The target is the polymerase beta nucleotidyltransferase domain-containing protein from Conservatibacter flavescens.

Target sequence: MMFGLTQRVIDKINTVFMAYPEVEKVIIYGSRAKGTFREGSDIDLAMIGEHLNENLRSRIYWQLDDLDTPYLFDLSLLSSITNEKLIADIKRDGQPFYIKNKENE

Starting antibody Fv, numbered sequentially along each chain: VH: QVQLQQSGAELVRPGTSVKVSCKASGYTSTFFFIEWIKQRPGQGLEWIGVINFDGGGSNYNEKFRVKATLTADKSSSTAYMQLSSLTSDDSAVYFCARDNLAYWGQGTLVTVSA VL: DIVMTQAAPSVPVTPGESVSISCRSSKSLLDDDEGLNLFWFLQRPGQSPQVLIYRVSNRASGVPDRFSGSGSGTAFTLRISRVEAEDVGVYYCMQNTETYDTFGSGTRLEIK

Modelled complex:
């Protein structure tokens, strides 16, 4: 169990990301990355990928929202973040959640 | 392992500009953020700012917002800091760091001398 | 801005004894997600700073267990037991609770 999530939930989330080759990495931040989460805490994610755009972010968001999990997602593109507080939070607390893996298949 | 290799020492004149580089190498699970820190001789550490490799977004300590310009080149894994309108107060060692200050470069000495 | 204060500019110590280094912040270092964002660094002579303790009390990789951190709110302590000659250097506290990082002024550990 990582970030207060079962492996089953993590696998469901990562299956969504695996369907999008534009997603190179995903960072988790917020209380789940810090280990201060509560049972109902949101899943805060920032995606990294040179070819990502808002249309892809929105599509991926709705696929995550559509998963059979009790969680709410906050999904952003790291390249689009300009809010100083959010930059500071991700720099401070972010941890790898998903890395596109071509070599281990 | 993660390594940060900074450019060599600089001896420059007042009123000019200088650009320091910081090349990241090695495998890591970390992000695209590089932070910059100033240390004048015999003195403490001052945080300058942070740059996001993956989009160029940055935060600055207000003290350095005009003095320093942070940029990044993702294709070469290199971050840059340009210092403008140099004065003797800018003479210092400048460090880059990543992973929330877990990994530090070796430092670049900048000496501003008339 | 959060001001970090290390009241002692230096602390002399006899090898084998213990020492404590204090750090105070002008505001609470507790963030929105209940994390305490206080870090300790050591800078040995001629070297880059290195992280010793992250988030108050967590030792970084390779740091001996004779280094320990504690504190809460606005008051923090780094404790070094059985001080060795290799512990000589300047110790800095740092916080990154808000939009940018600030460091304490440093405390130099001197062997007598």

All structures and binding outcomes here are computed predictions, not assay measurements.

## Trial 1

What would you expect from mutating heavy-chain Glu35 to Ser, light-chain Glu34 to Thr and light-chain Thr97 to Val?

Expect much weaker binding than the starting design. Heavy-chain Glu35 gives up its salt bridge to the target's Lys91, and light-chain Glu34 trades one with the target's Arg38 for packing against Lys34. Val97 keeps a backbone hydrogen bond to the target's Arg92. Lost charge pairing is the likely cost.

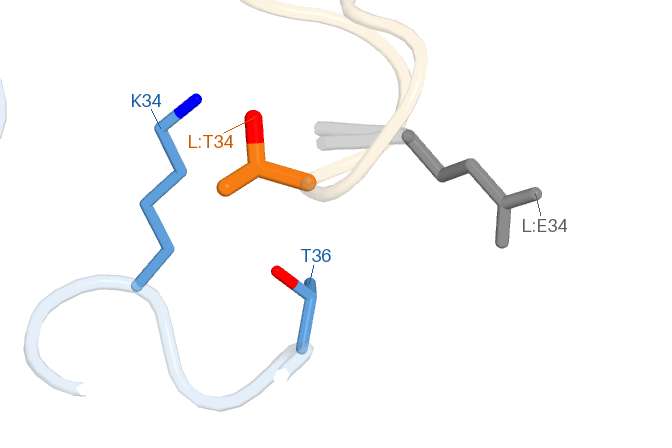
Light-chain Glu34 to Thr near the target's Lys34 and Thr36, with the old side chain overlaid in gray, the new one orange and target residues blue. Throughout, dashed lines are the polar contacts of just the one model drawn; some don't hold up in repeat predictions, and the text doesn't count them.

## Trial 2

How would you describe the impact of heavy-chain Tyr27 to Val and Asn100 to Gln, with light-chain Glu34 to Asn and Asn96 to Trp?

Negative, most likely. Gln100 gains hydrogen bonds to the target's backbone at Lys91, Arg92 and Gly94, and Trp96 preserves the old contacts. But Asn34 drops the salt bridge to the target's Arg38, and heavy-chain Asp54 and Asn59 lose hydrogen bonds. Position 27 stays out of contact.

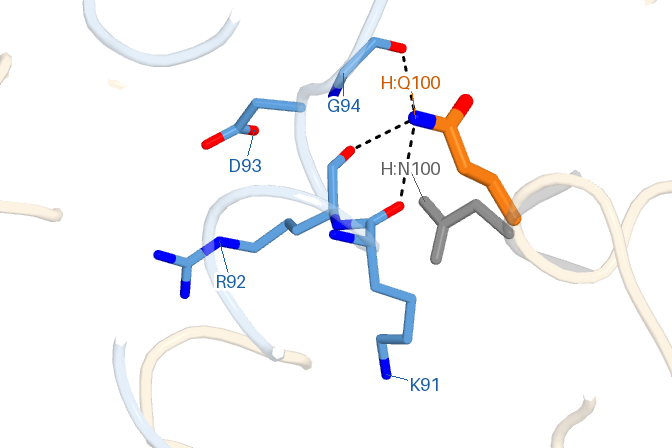
Heavy-chain Asn100 to Gln beside the target's Lys91, Arg92 and Gly94.

## Trial 3

Would a variant with heavy-chain Asn52 to Leu and Asn59 to Arg, plus light-chain Asp101 to Trp, be preferred?

No, the starting design is predicted to bind far better. Leu52 packs more closely against the target's Leu78, and Arg59 swaps a backbone hydrogen bond to its Glu84 for a salt bridge. Trp101, however, only rests against the target's Lys91, whose charge Asp101 had balanced, probably a poor exchange.

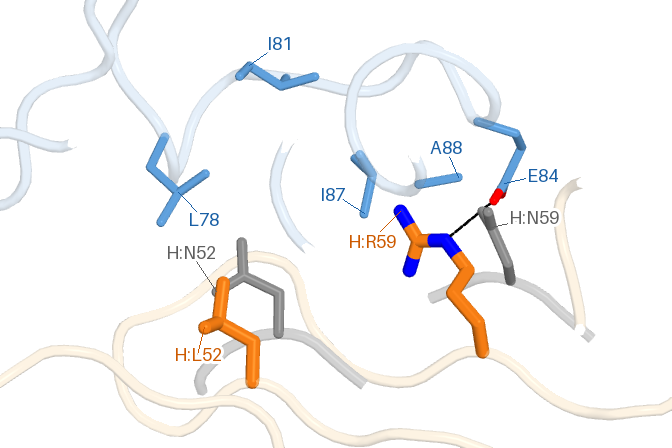
Heavy-chain Asn59 to Arg and Asn52 to Leu near the target's Leu78, Glu84 and Ile87.

## Trial 4

What is the expected outcome of heavy-chain Asn59 to Tyr, with light-chain Asn96 to Val and Thr99 to Ala?

Binding is likely much impaired. Tyr59 loses asparagine's contacts with the target's Glu84 and Ile87, and the small Ala99 only grazes Glu84. Val96 keeps its hold on the target's Arg92, so the trouble may lie around Glu84.

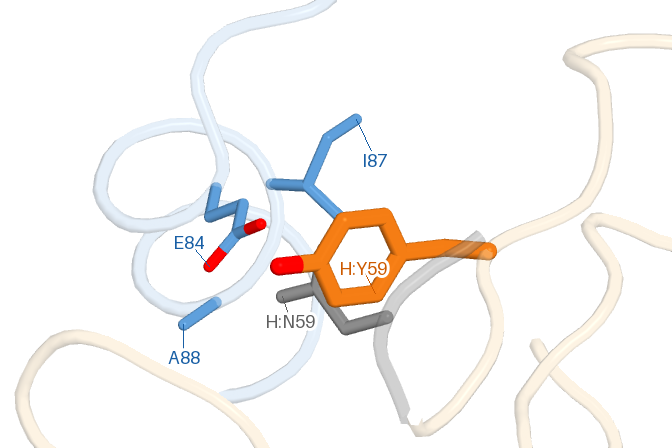
Heavy-chain Asn59 to Tyr near the target's Glu84, Ile87 and Ala88.

## Trial 5

Do heavy-chain Asp54 to Ile and Ser58 to Lys, with light-chain Gly35 to Val, strengthen binding?

Yes, predicted binding strengthens, making this the best design so far. Ile54 gives up a backbone hydrogen bond to the target's Ser79 but adds packing against Leu78, a natural partner for a nonpolar side chain. Val35 now leans on the target's Lys34, while Lys58, like the serine, makes only glancing contact. Light-chain Glu34 loses its salt bridge to the target's Arg38, which therefore seems dispensable.

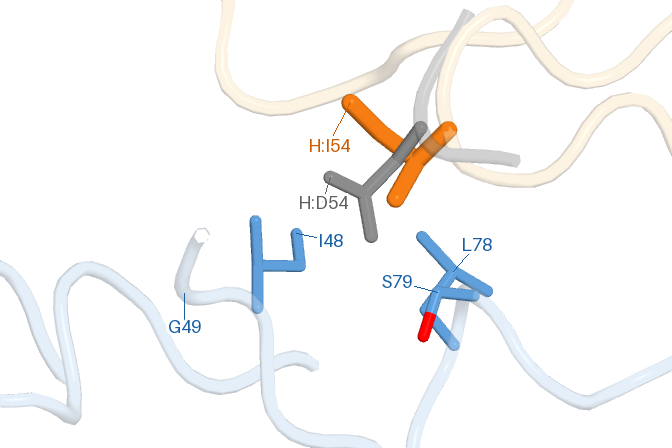
Heavy-chain Asp54 to Ile beside the target's Ile48, Leu78 and Ser79.

## Trial 6

Would light-chain Asp31 to Ser, Arg55 to Asn and Asn96 to Tyr tighten the grip?

No, the modelled grip weakens sharply. Ser31 cannot replace aspartate's salt bridges to the target's Lys34 and Arg92. Tyr96 packs against the target's Lys91 and Arg92, but the backbone hydrogen bonds from light-chain positions 96 and 97 to Arg92 disappear. Asn55 loses only a faint contact.

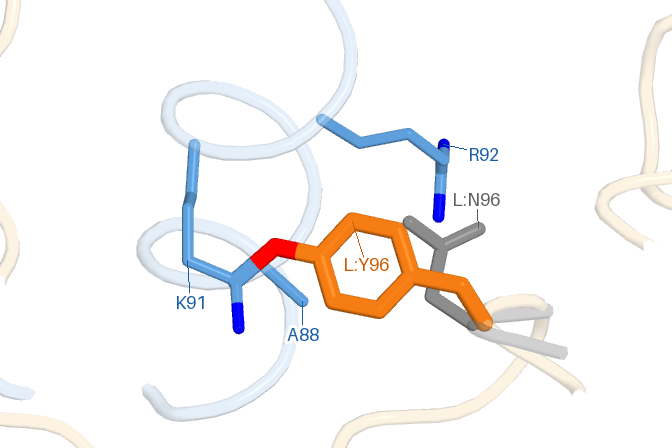
Light-chain Asn96 to Tyr beside the target's Lys91 and Arg92.

## Trial 7

What would you expect from heavy-chain Phe33 to Ile and Asn59 to Ile, with light-chain Asp32 to Phe?

Expect far weaker binding, with no reliable placement on the target. Previously, Phe33 lay against the target's Ile87, Ile90 and Lys91, Asn59 touched its Glu84, and Asp32 paired with its Lys85. Isoleucine may not fill the ring's space, but the cause cannot be isolated.

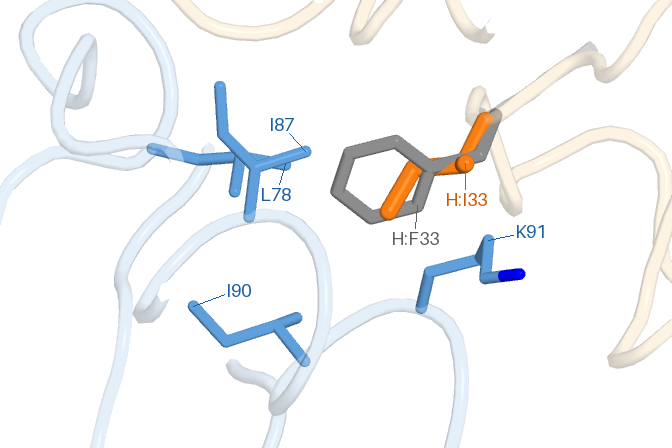
Heavy-chain Phe33 to Ile, overlaid on the earlier pose, near the target's Leu78, Ile87, Ile90 and Lys91.

## Trial 8

How do heavy-chain Gly55 to Gln and light-chain Arg55 to Tyr and Tyr100 to Asn affect binding?

Very negatively, most likely, and the bound arrangement is uncertain. None of the original residues did more than brush the target, so contacts don't explain this result. The mutations might disturb the antibody's loop shapes.

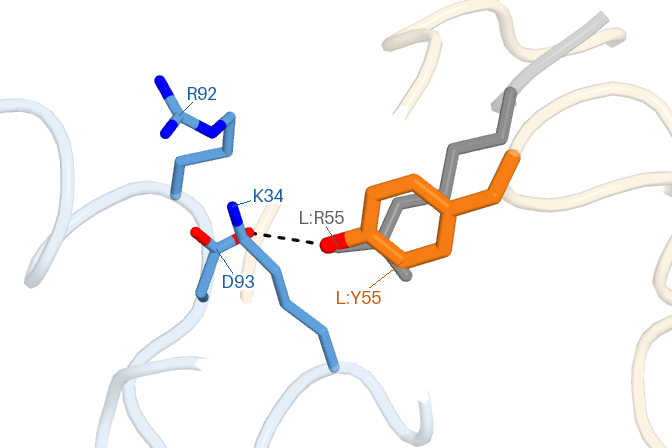
Light-chain Arg55 to Tyr near the target's Lys34, Arg92 and Asp93.

## Trial 9

Would heavy-chain Phe31 to Tyr and Gly57 to Leu, with light-chain Asp31 to Gln, be preferred over the best design so far?

No, the existing design is predicted to bind better. Tyr31 shifts from the target's Gly94 to Ile27 and Ile48, and Leu57 gains packing against Leu78, Ile81 and Ile87. But neutral Gln31 forfeits the salt bridges to the target's Lys34 and Arg92, and heavy-chain Phe33, Asn52 and Ile54 lose contacts. The added packing apparently cannot compensate.

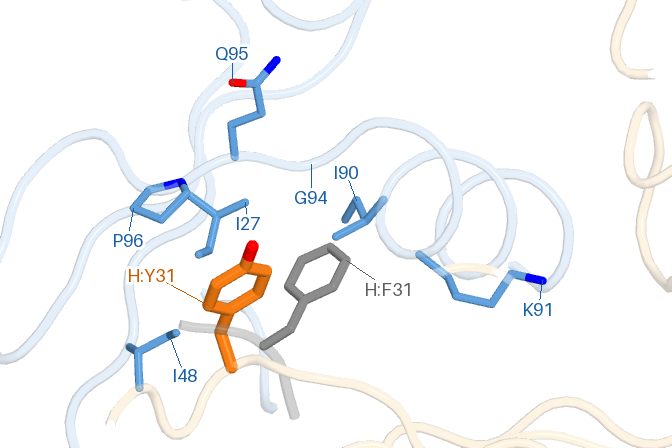
Heavy-chain Phe31 to Tyr near the target's Ile27, Ile48 and Gly94.

## Trial 10

What outcome is expected from heavy-chain Gly56 to Pro, with light-chain Asn37 to Tyr, Thr97 to Leu and Thr99 to Val?

Binding is likely improved, and all four mutations carry forward. Pro56 makes new contact with the target's Thr82. Where Asn37 skimmed the target's Arg92, the longer Tyr37 packs against it and hydrogen-bonds to Asp93. Leu97 and Val99 preserve their predecessors' contacts. Together, the gains seem to outweigh lost salt bridges from light-chain Asp31 and Asp32 to the target's Arg92 and Lys85.

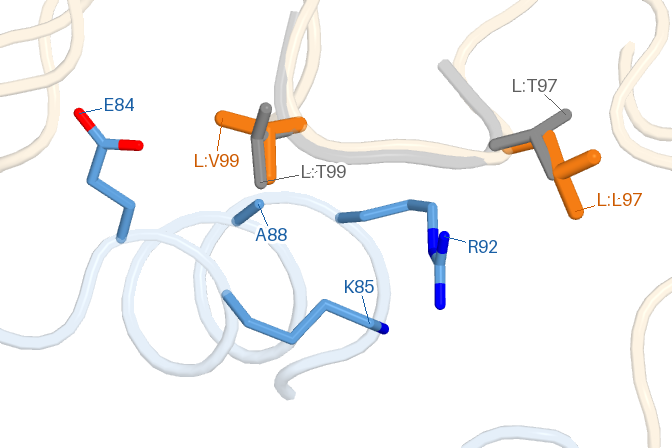
Light-chain Thr99 to Val and Thr97 to Leu near the target's Glu84, Ala88 and Arg92.

## Trial 11

Do heavy-chain Asn52 to Arg and Pro56 to Asn, with light-chain Asn96 to Gly, strengthen binding?

No, predicted binding gets weaker. Arg52 keeps the hydrogen bond to the target's Leu78 backbone and also reaches Ile81 and Ile87. However, Asn56 loses the target's Thr82, Gly96 nearly releases its Arg92, and heavy-chain Asn59 lets go of its Glu84.

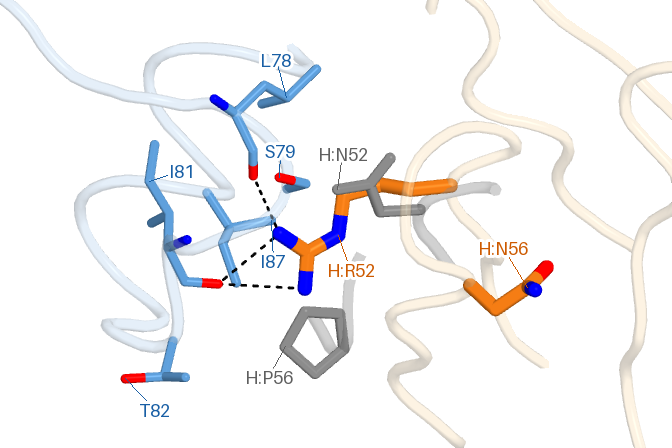
Heavy-chain Asn52 to Arg and Pro56 to Asn near the target's Leu78, Ile81, Thr82 and Ile87.

## Trial 12

Would heavy-chain Glu35 to Ala and Ile54 to Asn, with light-chain Leu97 to Ser and Val99 to Ile, strengthen the grip?

No, the predicted grip is far weaker, and no dependable complex emerges. Ala35 cannot form glutamate's salt bridge to the target's Lys91, and polar Asn54 seems less suited than isoleucine to its Ile48 and Leu78. Whether the light-chain contacts with the target's Arg92 and Glu84 survive is unknown.

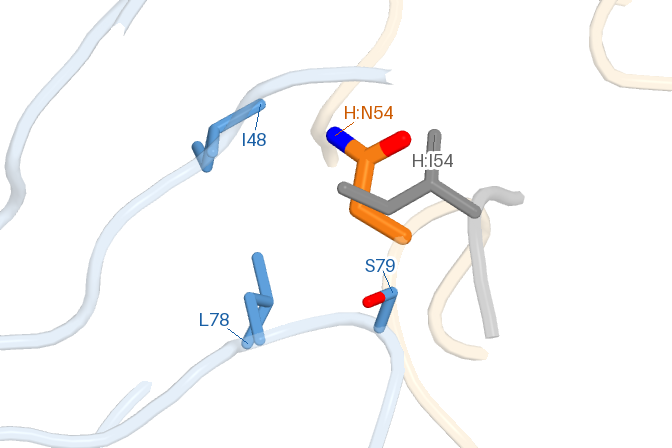
Heavy-chain Ile54 to Asn, overlaid on the earlier pose, near the target's Ile48, Leu78 and Ser79.

## Trial 13

What would you expect from heavy-chain Phe31 to Glu, Phe32 to Tyr, Ile54 to Gly and Lys58 to Leu?

Expect weaker binding. Glu31 loses the ring's packing against the target's Ile27, Gly94 and Gln95, and Gly54 has no side chain to meet its Ile48 and Leu78. Tyr32 stays against the target's Ile48 and Leu58 gains contact with Ile87, apparently too little to offset the lost packing.

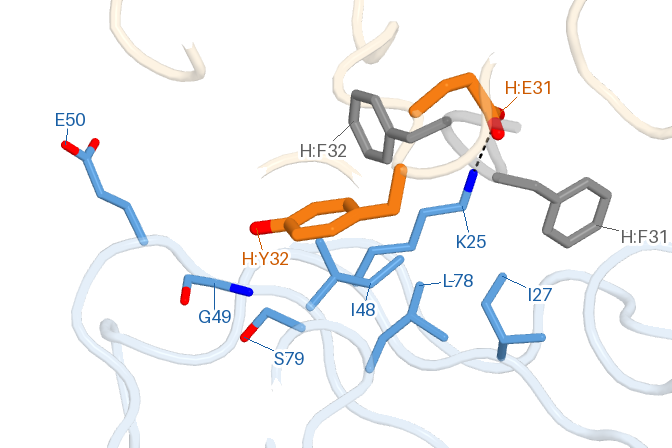
Heavy-chain Phe32 to Tyr and Phe31 to Glu near the target's Lys25, Ile27 and Ile48.

## Trial 14

What is the impact of heavy-chain Asn52 to Asp and Lys58 to Ile, with light-chain Asn96 to Tyr?

Strongly negative, most likely. Asp52 lacks asparagine's amide donor and loses the hydrogen bond to the target's Leu78 backbone, while Ile58 makes no lasting contact. As in trial 6, Tyr96 packs against the target's Lys91 and Arg92 without the backbone hydrogen bond.

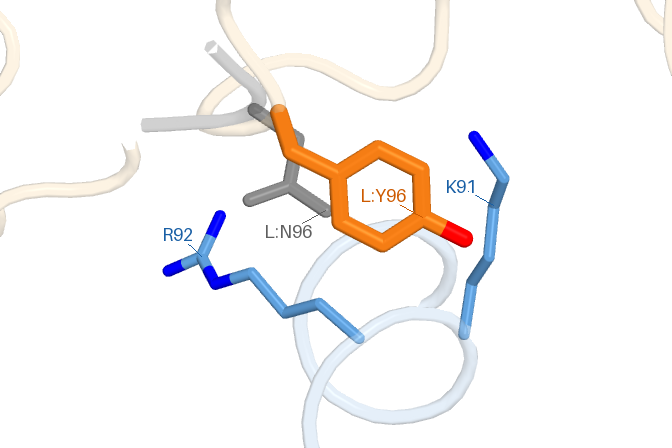
Light-chain Asn96 to Tyr next to the target's Lys91 and Arg92.

## Trial 15

Would heavy-chain Phe32 to Tyr and Phe53 to Met, with light-chain Leu36 to Thr, be preferred?

Yes, this variant is predicted to bind better and becomes the best design so far. Tyr32 keeps the ring against the target's Ile48 and adds a hydrogen bond to Lys25, plausibly through its hydroxyl. Positions 53 and 36 stay out of contact, though light-chain Asp33 gains a backbone hydrogen bond to the target's Thr36. Tyr32 also appeared in the unsuccessful trial 13, so any benefit probably depends on its neighbors.

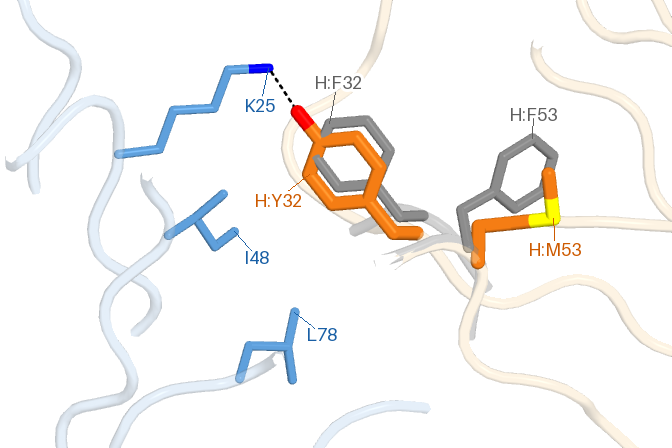
Heavy-chain Phe32 to Tyr and Phe53 to Met near the target's Lys25, Ile48 and Leu78.

## Trial 16

What is the expected result of heavy-chain Phe31 to Met, Tyr32 to Arg, Phe33 to Asn and Gly55 to Asp?

Binding is likely severely impaired, with no trustworthy bound structure. The mutations remove the aromatic rings that covered the target's Ile27, Ile48, Leu78, Ile87 and Ile90. Arginine and asparagine are probably poor substitutes on such a nonpolar surface. Gly55 had only grazed the target's Ser79.

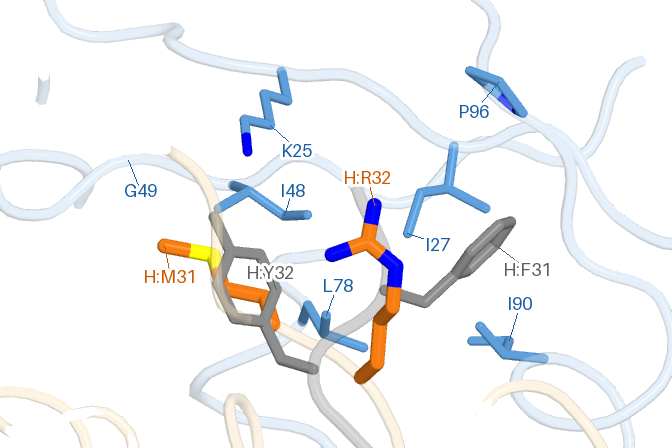
Heavy-chain Phe31 to Met and Tyr32 to Arg, overlaid on the earlier pose, near the target's Lys25, Ile27 and Ile48.

## Trial 17

Do heavy-chain Tyr27 to Arg and light-chain Asp33 to Arg and Asp101 to Ser strengthen binding?

No, computed binding weakens. Arg33 replaces a salt bridge to the target's Lys34 with a nearby like charge, and Ser101 abandons the salt bridge to its Lys91. Position 27 remains out of contact, so poorer charge matching is the likely explanation.

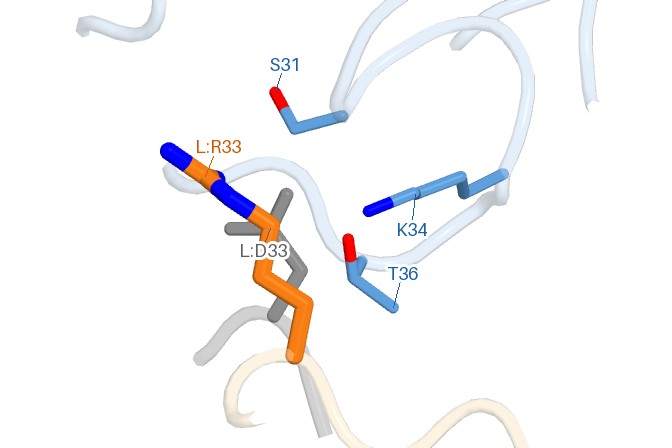
Light-chain Asp33 to Arg near the target's Ser31, Lys34 and Thr36.

## Trial 18

Would heavy-chain Ile54 to Lys and Asn100 to Arg, with light-chain Tyr37 to Asp, tighten the grip?

No, the modelled grip is much weaker. Lys54 loses the packing against the target's Ile48 and Leu78. Asp37 forms a salt bridge with the target's Arg92 but sits near the like-charged Asp93, which tyrosine had hydrogen-bonded. Arg100 gains hydrogen bonds to the target's backbone, though it brings positive charge beside Lys91 and Arg92.

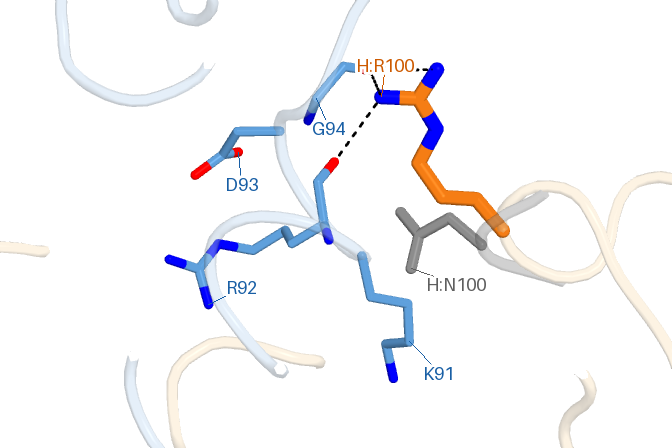
Heavy-chain Asn100 to Arg beside the target's Lys91, Arg92 and Gly94.

## What this target wants

The best design overall combines the mutations from trials 5, 10 and 15. It is predicted to bind far better than the start, with a confidently modelled interface.

Final sequence: VH: QVQLQQSGAELVRPGTSVKVSCKASGYTSTFYFIEWIKQRPGQGLEWIGVINMIGPGKNYNEKFRVKATLTADKSSSTAYMQLSSLTSDDSAVYFCARDNLAYWGQGTLVTVSA VL: DIVMTQAAPSVPVTPGESVSISCRSSKSLLDDDEVTYLFWFLQRPGQSPQVLIYRVSNRASGVPDRFSGSGSGTAFTLRISRVEAEDVGVYYCMQNLEVYDTFGSGTRLEIK

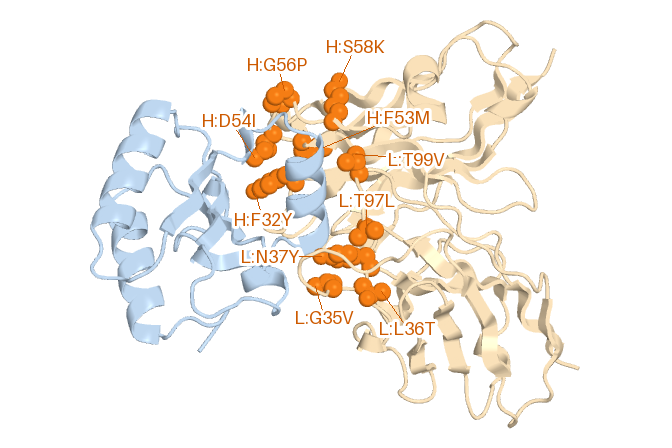
The final complex, with the target pale blue, the binder pale orange and side chains that differ from the start as orange spheres.

Because mutations came in groups, the role of each position is an inference. The predictions favor aromatic rings at heavy-chain 31 to 33 and a nonpolar side chain at heavy-chain 54, covering the target's Ile27, Ile48, Leu78, Ile87 and Ile90. At the edges, heavy-chain Tyr32 reaches the target's Lys25, and heavy-chain Pro56 meets its Thr82.

They also favor acids facing the target's lysines: heavy-chain Glu35 and light-chain Asp101 for Lys91, and light-chain Asp31 and Asp33 for Lys34. Light-chain Tyr37 suits the target's oppositely charged Arg92 and Asp93, while light-chain Asn96 and Leu97 hold Arg92 through backbone hydrogen bonds. Heavy-chain Asn52 and Asn59 bond to the target's backbone at Leu78 and Glu84.

The predictions argue against neutralizing or reversing those acids, replacing those asparagines, or stripping nonpolar side chains from the hydrophobic surface. Extra contacts, such as those from longer side chains at heavy-chain 100, are no guarantee of better predicted binding when established ones are lost elsewhere.